The target was the melibiose operon regulatory protein from Bacillota.

Target sequence: MSVGHCGRLFMQVLQTTPYEYLINYRIKKSLELLGKEKTTISQIALEVGFNDVSHFIQSFKKRMSITPKQYQKQLFSHQNNIQDI

Starting nanobody, numbered sequentially along the chain: QVQLVESGGALVQPGGSLRLSCAASGFTLSDSIARWYRQAPGKEREWVAGMILISGFTSYEDSVKGRFTISRDDARNTVYLQMNSLKPEDTAVYYCNVLTPFSYWGQGTQVTVSS

In silico complex, binder last:
């Protein structure tokens, strides 16, 4: 099989481009880090391999339909029960 | 061999309820991100609900909040969408999507809400 044939097979079977796979992987890794207290969105974006925080935020929102910050806040609230402040 | 199979779509009257299932085979849902989309005739496919399986976090499109609930059954490797208080505007083909980080799609199940 040629390299181009392997790329076509990847798309046909998995319905995911190699680039989309990489972004999906980085977004999934960010979910683990967003559960940590006192981590910034910028730091997480860099750690999972984004060069651009805006790209991370948009990529995350495209897949999760909420921002990374919104997810982080809600995850923290569930862990500590819903108490104001 | 990886598959997602949706089921549970039917014709129901306004105010009725349906439970959609998305059964996964060839992989375990474990750390996945499960999403439900729908597409009405002549409209773009739209996101309906999502669940981040590692944390249990759920989120919903505004028009379905309070009426739809996404859930999972690990023993059956299945994600569900419980749809209550159904309205004619909920009529659509409903699609399950799972990110693993591969993006897998089912073939869809038809929901029709009509008097």
């Amino acid at each position: 099989m040629s390299v181009g044939h392997c790329g076509r097979l990847f798309m046909q079977v998995l319905q995911t481009t190699p680039y989309e796979y990489l972004i999906n992987y980085r977004i999934k890794k960010s979910l683990e880090l967003l559960g940590k207290e006192k981590t910034t969105i910028s730091q997480i974006a860099l750690e999972v391999g984004f060069n651009d925080v805006s790209h991370f935020i948009q990529s995350f929102k495209k897949r999760m339909s909420i921002t990374p910050k919104q997810y982080q806040k809600q995850l923290f609230s569930h862990q500590n029960n819903i108490q104001d402040i | 061999q990886v598959q997602l199979v949706e089921s549970g779509g039917a014709l129901v009257q306004p105010g009725g309820s349906l439970r959609l299932s998305c059964a996964a085979s060839g992989f375990t849902l474990s750390d996945s991100i499960a999403r439900w989309y729908r597409q009405a005739p002549g409209k773009e496919r739209e996101w309906v609900a999502g669940m981040i399986l590692i944390s249990g976090f759920t989120s919903y499109e505004d028009s379905v909040k309070g009426r739809f609930t996404i859930s999972r059954d690990d023993a059956r490797n299945t994600v569900y969408l419980q749809m209550n208080s159904l309205k004619p505007e909920d009529t659509a083909v409903y699609y399950c999507n799972v990110l693993t980080p591969f993006s897998y799609w089912g073939q869809g199940t038809q929901v029709t809400v009509s008097s």

All structures were computed rather than measured, so every effect on binding is a prediction.

## Candidate 1: D31Q + I52L

In the starting binder, Asp31 in CDR1 made a backbone hydrogen bond to target Lys28, and Ile52 in CDR2 lay against target Leu31, Met64 and Tyr71. Relative to that design, D31Q + I52L weakened the predicted association. The variant could not be placed reliably on the target, and the effects of the two substitutions could not be separated. The starting design remained the current lead.

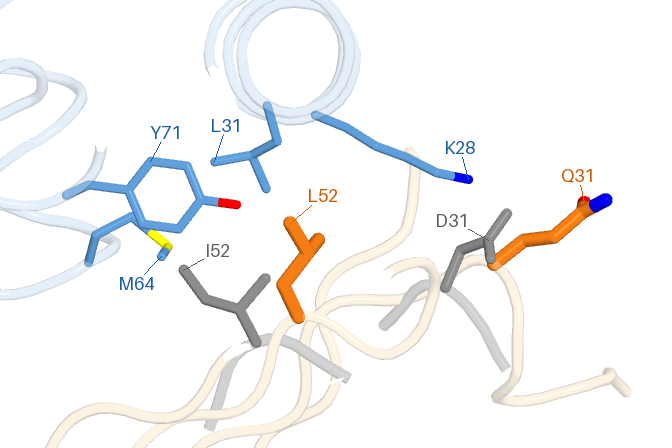
D31Q + I52L near target Lys28, Leu31, Met64 and Tyr71, with old side chains in gray, new ones in orange and target residues in blue. In every panel, a dashed line is a polar contact in that particular model; some don't hold up in repeat predictions, and the text doesn't count them.

## Candidate 2: F102Y

Phe102 in CDR3 contacted target Phe10, Leu14 and Tyr21. The F102Y variant, set against the current lead, was predicted to be a stronger binder and was carried forward. Tyr102 kept the contact with Tyr21 and met target Thr16 in place of the other two residues. The hydroxyl may have suited this more polar neighbor while the ring preserved aromatic packing.

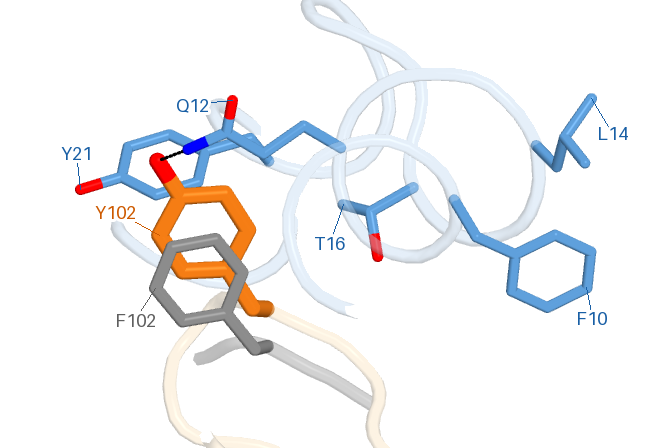
F102Y with target Phe10, Leu14, Thr16 and Tyr21.

## Candidate 3: I33V + S59T

Ile33 in CDR1 rested against target Leu31 and Met64, while Ser59 in CDR2 only grazed Met64. Introducing I33V + S59T raised predicted binding, and both substitutions were kept. Val33 retained the Met64 contact, Thr59 reached target Ile66, and binder Trp105 gained a backbone hydrogen bond to target Gln15. Threonine's extra methyl group plausibly added nonpolar packing, but neither substitution was tested alone.

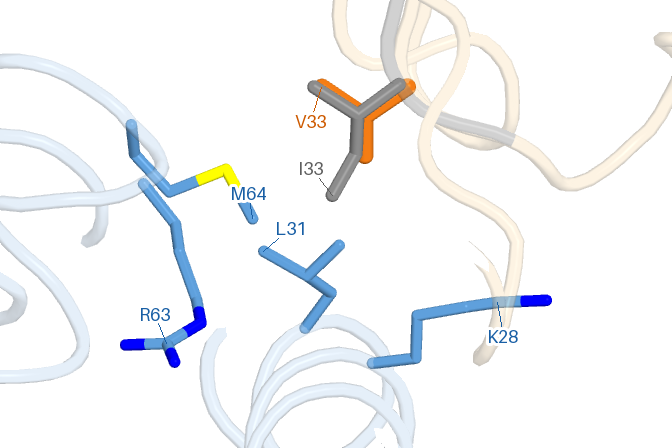
I33V with target Lys28, Leu31, Arg63 and Met64.

## Candidate 4: I54T

Ile54 in CDR2 made only marginal contact with target Leu31 and Glu32. When I54T was tried, modeled binding dropped, so isoleucine stayed. Thr54 had no persistent partner on the target, although binder Tyr102 gained a contact with target Phe10. The larger nonpolar side chain may have helped shield the edge of the interface, but the contacts did not clearly explain the loss.

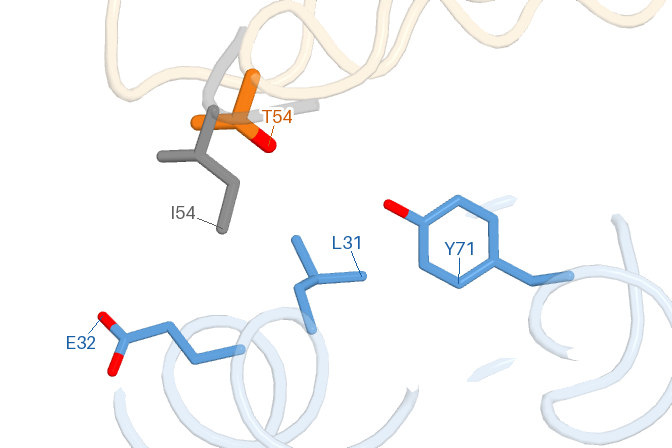
I54T with target Leu31, Glu32 and Tyr71.

## Candidate 5: S103F

Ser103 in CDR3 formed a backbone hydrogen bond to target Thr16. Relative to the current lead, S103F weakened the computed association and was set aside. Phe103 preserved the bond and added a contact with target Asn24. A bulky hydrophobic ring may have been a poor match for that polar amide, so the extra contact need not have been favorable.

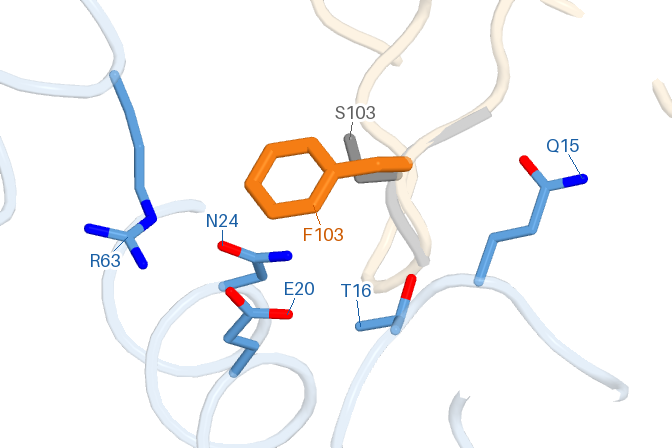
S103F with target Gln15, Thr16, Glu20, Asn24 and Arg63.

## Candidate 6: L99A

Leu99 in CDR3 sat against target Asn24 and Arg63. The L99A variant, set against the current lead, was predicted to be a much weaker binder and was dropped. No dependable binding arrangement emerged. Leucine probably filled space between the two target side chains that alanine's single methyl group could not.

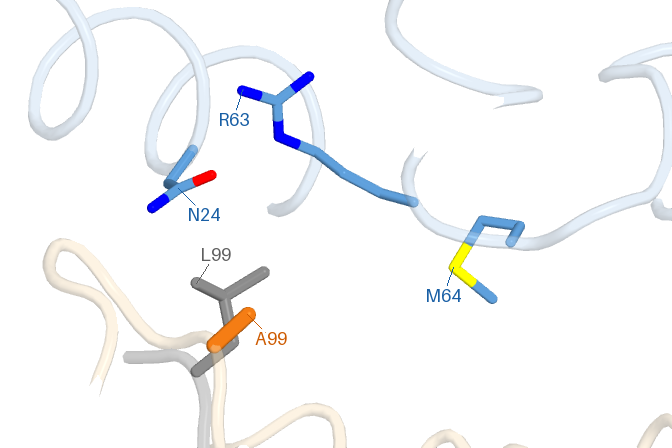
L99A with target Asn24, Arg63 and Met64.

## Candidate 7: Y104P

Tyr104 in CDR3 only brushed target Gln15. Introducing Y104P sharply lowered predicted binding, and the current lead stood. Pro104 made no lasting target contact. Elsewhere, binder Ile52 lost target Leu31 and Met64, and binder Ser55 lost its hydrogen bond to target Tyr71. Binder Ser32, Ile54 and Ser55 gained contacts with target Lys28, Leu75 and His78, respectively. These scattered changes suggested that removing the ring or constraining the backbone had reshaped CDR3 and shifted the whole binder.

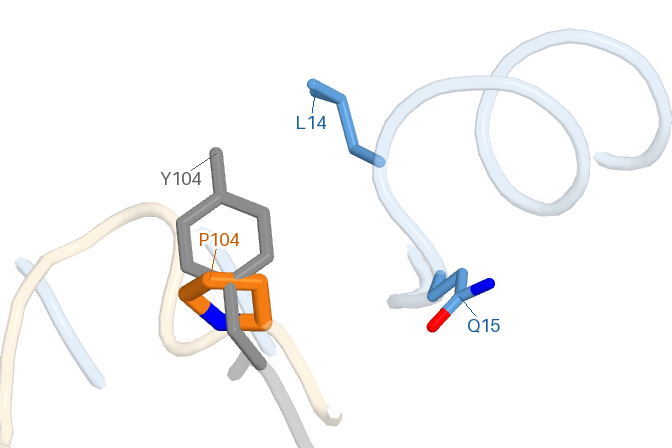
Y104P with target Leu14 and Gln15.

## Candidate 8: R35Y + S103T

Arg35 in CDR1 donated a hydrogen bond to the backbone of target Arg63, and binder Ser103 bonded through its own backbone to target Thr16. With R35Y + S103T, modeled binding fell steeply, and neither substitution was kept. The complex was too uncertain for contacts to be assigned. Tyrosine may have failed to replace arginine's long, flexible hydrogen-bond donor, although a cost from the branched threonine could not be excluded.

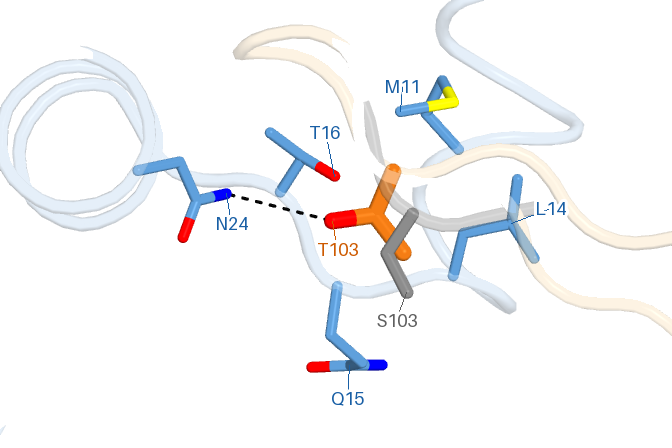
S103T with target Met11, Leu14, Gln15, Thr16 and Asn24.

## Candidate 9: Y104G

Y104G removed the CDR3 side chain that lightly touched target Gln15. Relative to the current lead, it greatly weakened the predicted association and was rejected. The binder had no well-defined position on the target. Because flexible glycine and rigid proline both fared badly, the common cause was probably loss of the tyrosine, which may have supported the loop's shape.

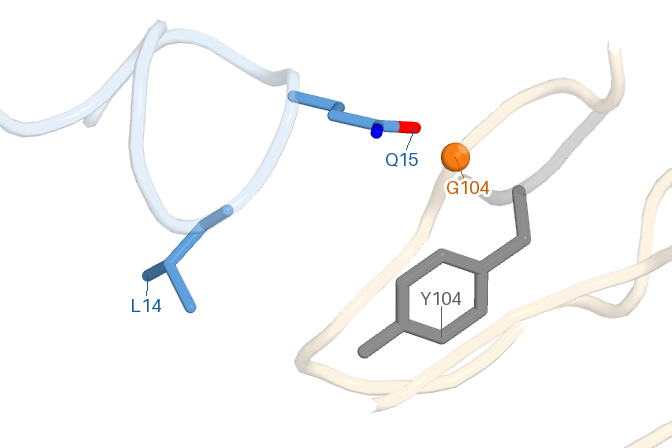
Y104G with target Leu14 and Gln15.

## Candidate 10: F57S

Phe57 in CDR2 lay across target Ile66, Tyr71 and Gln74. The F57S variant was predicted to be a roughly equivalent binder to the current lead and was not adopted. Ser57 still touched Tyr71 and formed a hydrogen bond to Gln74, but no longer reached Ile66. Binder Asp31 also lost its backbone bond to target Lys28. The new polar interaction may have offset these losses.

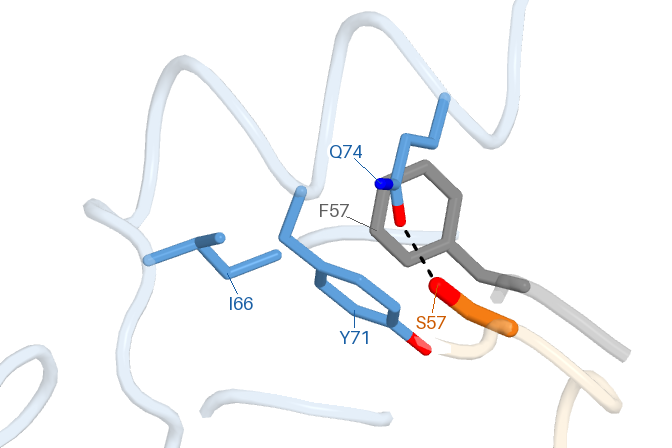
F57S with target Ile66, Tyr71 and Gln74.

## Candidate 11: F57L + L99P

Binder Phe57 contacted target Ile66, Tyr71 and Gln74, and binder Leu99 contacted target Asn24 and Arg63. Introducing F57L + L99P lowered computed binding by a wide margin, and the pair was discarded. No reliable complex was obtained. Proline was the likelier cause, since position 57 had tolerated serine whereas position 99 had not tolerated alanine, but this candidate did not isolate it.

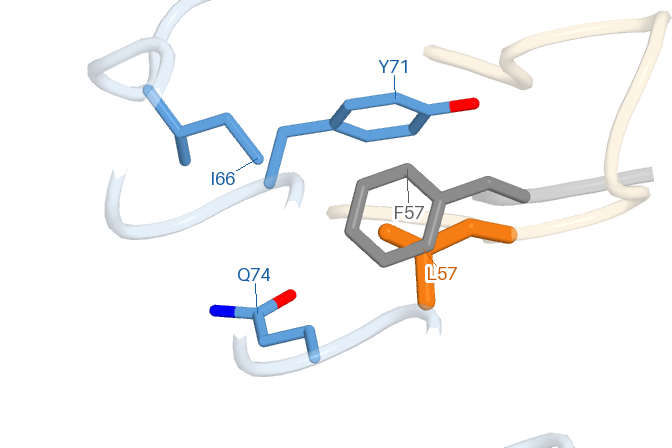
F57L with target Ile66, Tyr71 and Gln74.

## Candidate 12: L99Q

L99Q put a polar side chain of similar size in place of the CDR3 leucine beside target Asn24 and Arg63. Modeled binding dropped far below that of the current lead, so leucine was retained. The variant's placement was uncertain. Together with the alanine and proline candidates, this suggested that the site needed both leucine's reach and its nonpolar character, despite its polar neighbors.

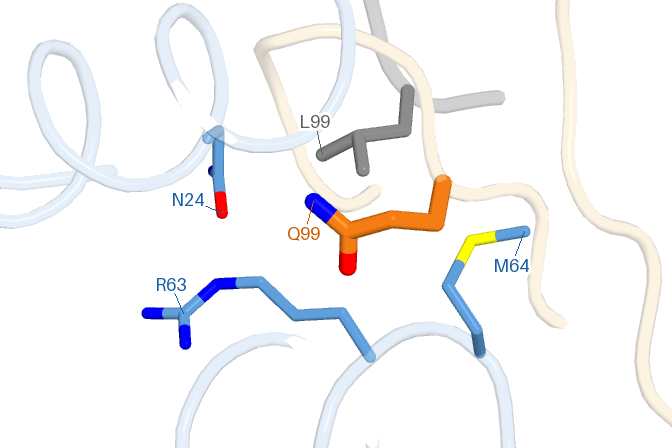
L99Q with target Asn24, Arg63 and Met64.

## Candidate 13: S103D

S103D added a negative charge at the CDR3 serine whose backbone bonded to target Thr16. Relative to the current lead, it did not appreciably alter the predicted association and was not carried forward. Asp103 kept that bond, while binder Trp105 lost its backbone bond to target Gln15. A main-chain interaction could explain why another small polar residue was tolerated here, even though bulky phenylalanine was not.

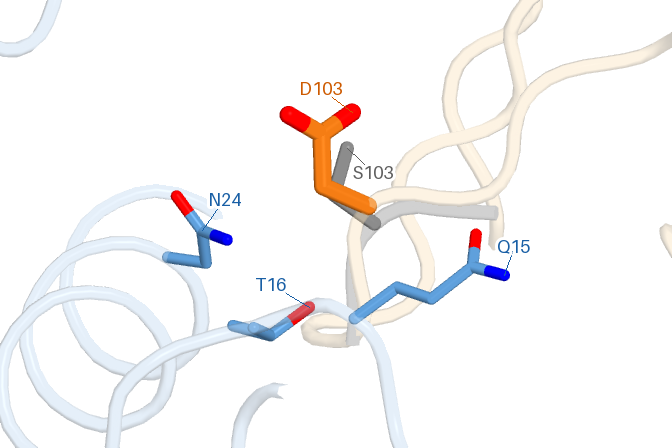
S103D with target Gln15, Thr16 and Asn24.

## Candidate 14: D31A

Asp31 in CDR1 engaged target Lys28 through a backbone hydrogen bond. The D31A variant, set against the current lead, was predicted to be a much stronger binder and replaced it. Ala31 had no stable target contact, but its neighbors took over at Lys28: Ser30 formed a backbone hydrogen bond and Ser32 settled against the lysine. The bond from binder Trp105 to target Gln15 was lost. A small side chain may have let CDR1 adopt a better-fitting shape, which the larger glutamine tried earlier alongside I52L might not have allowed.

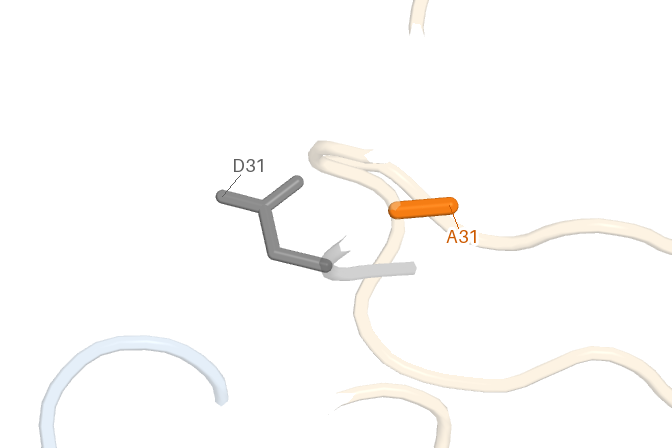
D31A, with the old binder laid onto the new pose and no target residue close enough to be drawn.

## Candidate 15: I52R

Ile52 in CDR2 occupied a patch formed by target Leu31, Met64 and Tyr71. Introducing I52R severely lowered predicted binding, and isoleucine was kept. No trustworthy arrangement was found for the variant. A long, charged side chain was probably difficult to bury against this largely hydrophobic surface.

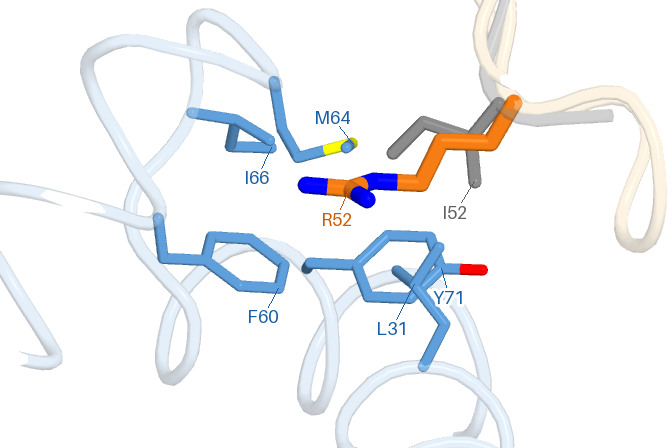
I52R, with the variant laid onto the earlier design's pose beside target Leu31, Phe60, Met64, Ile66 and Tyr71.

## Candidate 16: V33Y

Val33 in CDR1 touched target Met64. When V33Y was tried, modeled binding dropped sharply, leaving the current lead in place. Tyr33 contacted target Arg63 and Met64 and hydrogen-bonded to the Met64 backbone, but binder Ser30 and Ser32 both lost their hold on target Lys28. The large ring probably displaced CDR1, at a cost that its own new contacts did not repay.

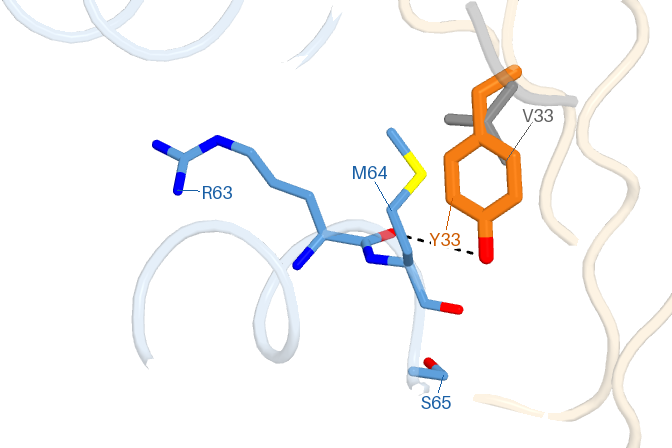
V33Y with target Arg63, Met64 and Ser65.

## The best design

The best design carried D31A + I33V + S59T + F102Y. It was predicted to bind far better than the starting nanobody, and its interface was modeled with confidence.

Final sequence: QVQLVESGGALVQPGGSLRLSCAASGFTLSASVARWYRQAPGKEREWVAGMILISGFTTYEDSVKGRFTISRDDARNTVYLQMNSLKPEDTAVYYCNVLTPYSYWGQGTQVTVSS

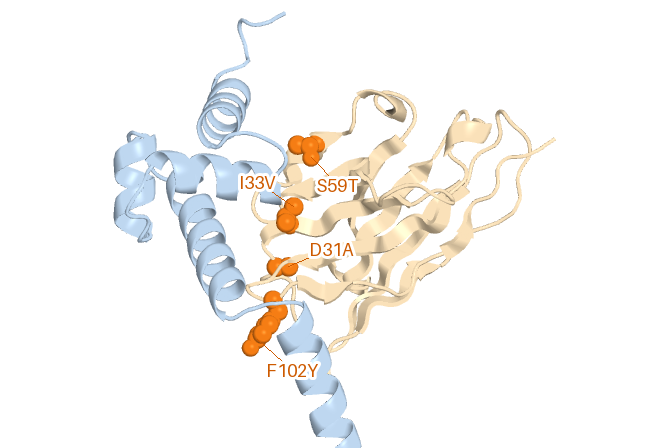
The whole final complex, with the target in pale blue, the binder in pale orange and side chains that differ from the start as orange spheres.

## What the predictions favored

The predictions favored compact nonpolar side chains against the target surface formed by Leu31, Met64, Ile66 and Tyr71. Binder Ile52 covered much of it, joined by Val33 and the small, branched Thr59, which were beneficial as a pair. Binder position 57 accepted either phenylalanine or a hydrogen-bonding serine. Around this patch, binder Arg35 bonded to the backbone of target Arg63, Ser55 bonded to target Tyr71, and framework Trp47 leaned on target Ser65, although none of the three was varied alone.

In CDR3, the preferred residues were leucine at 99, against target Asn24 and Arg63, and tyrosine at 102, against target Tyr21. Position 103 suited serine or aspartate, with its backbone bonded to target Thr16. Binder Pro101, never varied, contacted target Tyr21 and Tyr25 and made a backbone bond to Asn24. In CDR1, alanine was favored at 31, with the flanking serines engaging target Lys28.

The predictions argued against arginine at binder position 52, large aromatic rings at 33 or 103, and a shorter or polar residue at 99. They also favored keeping binder Ile54 and especially Tyr104, both of which were costly to replace despite having little direct contact with the target.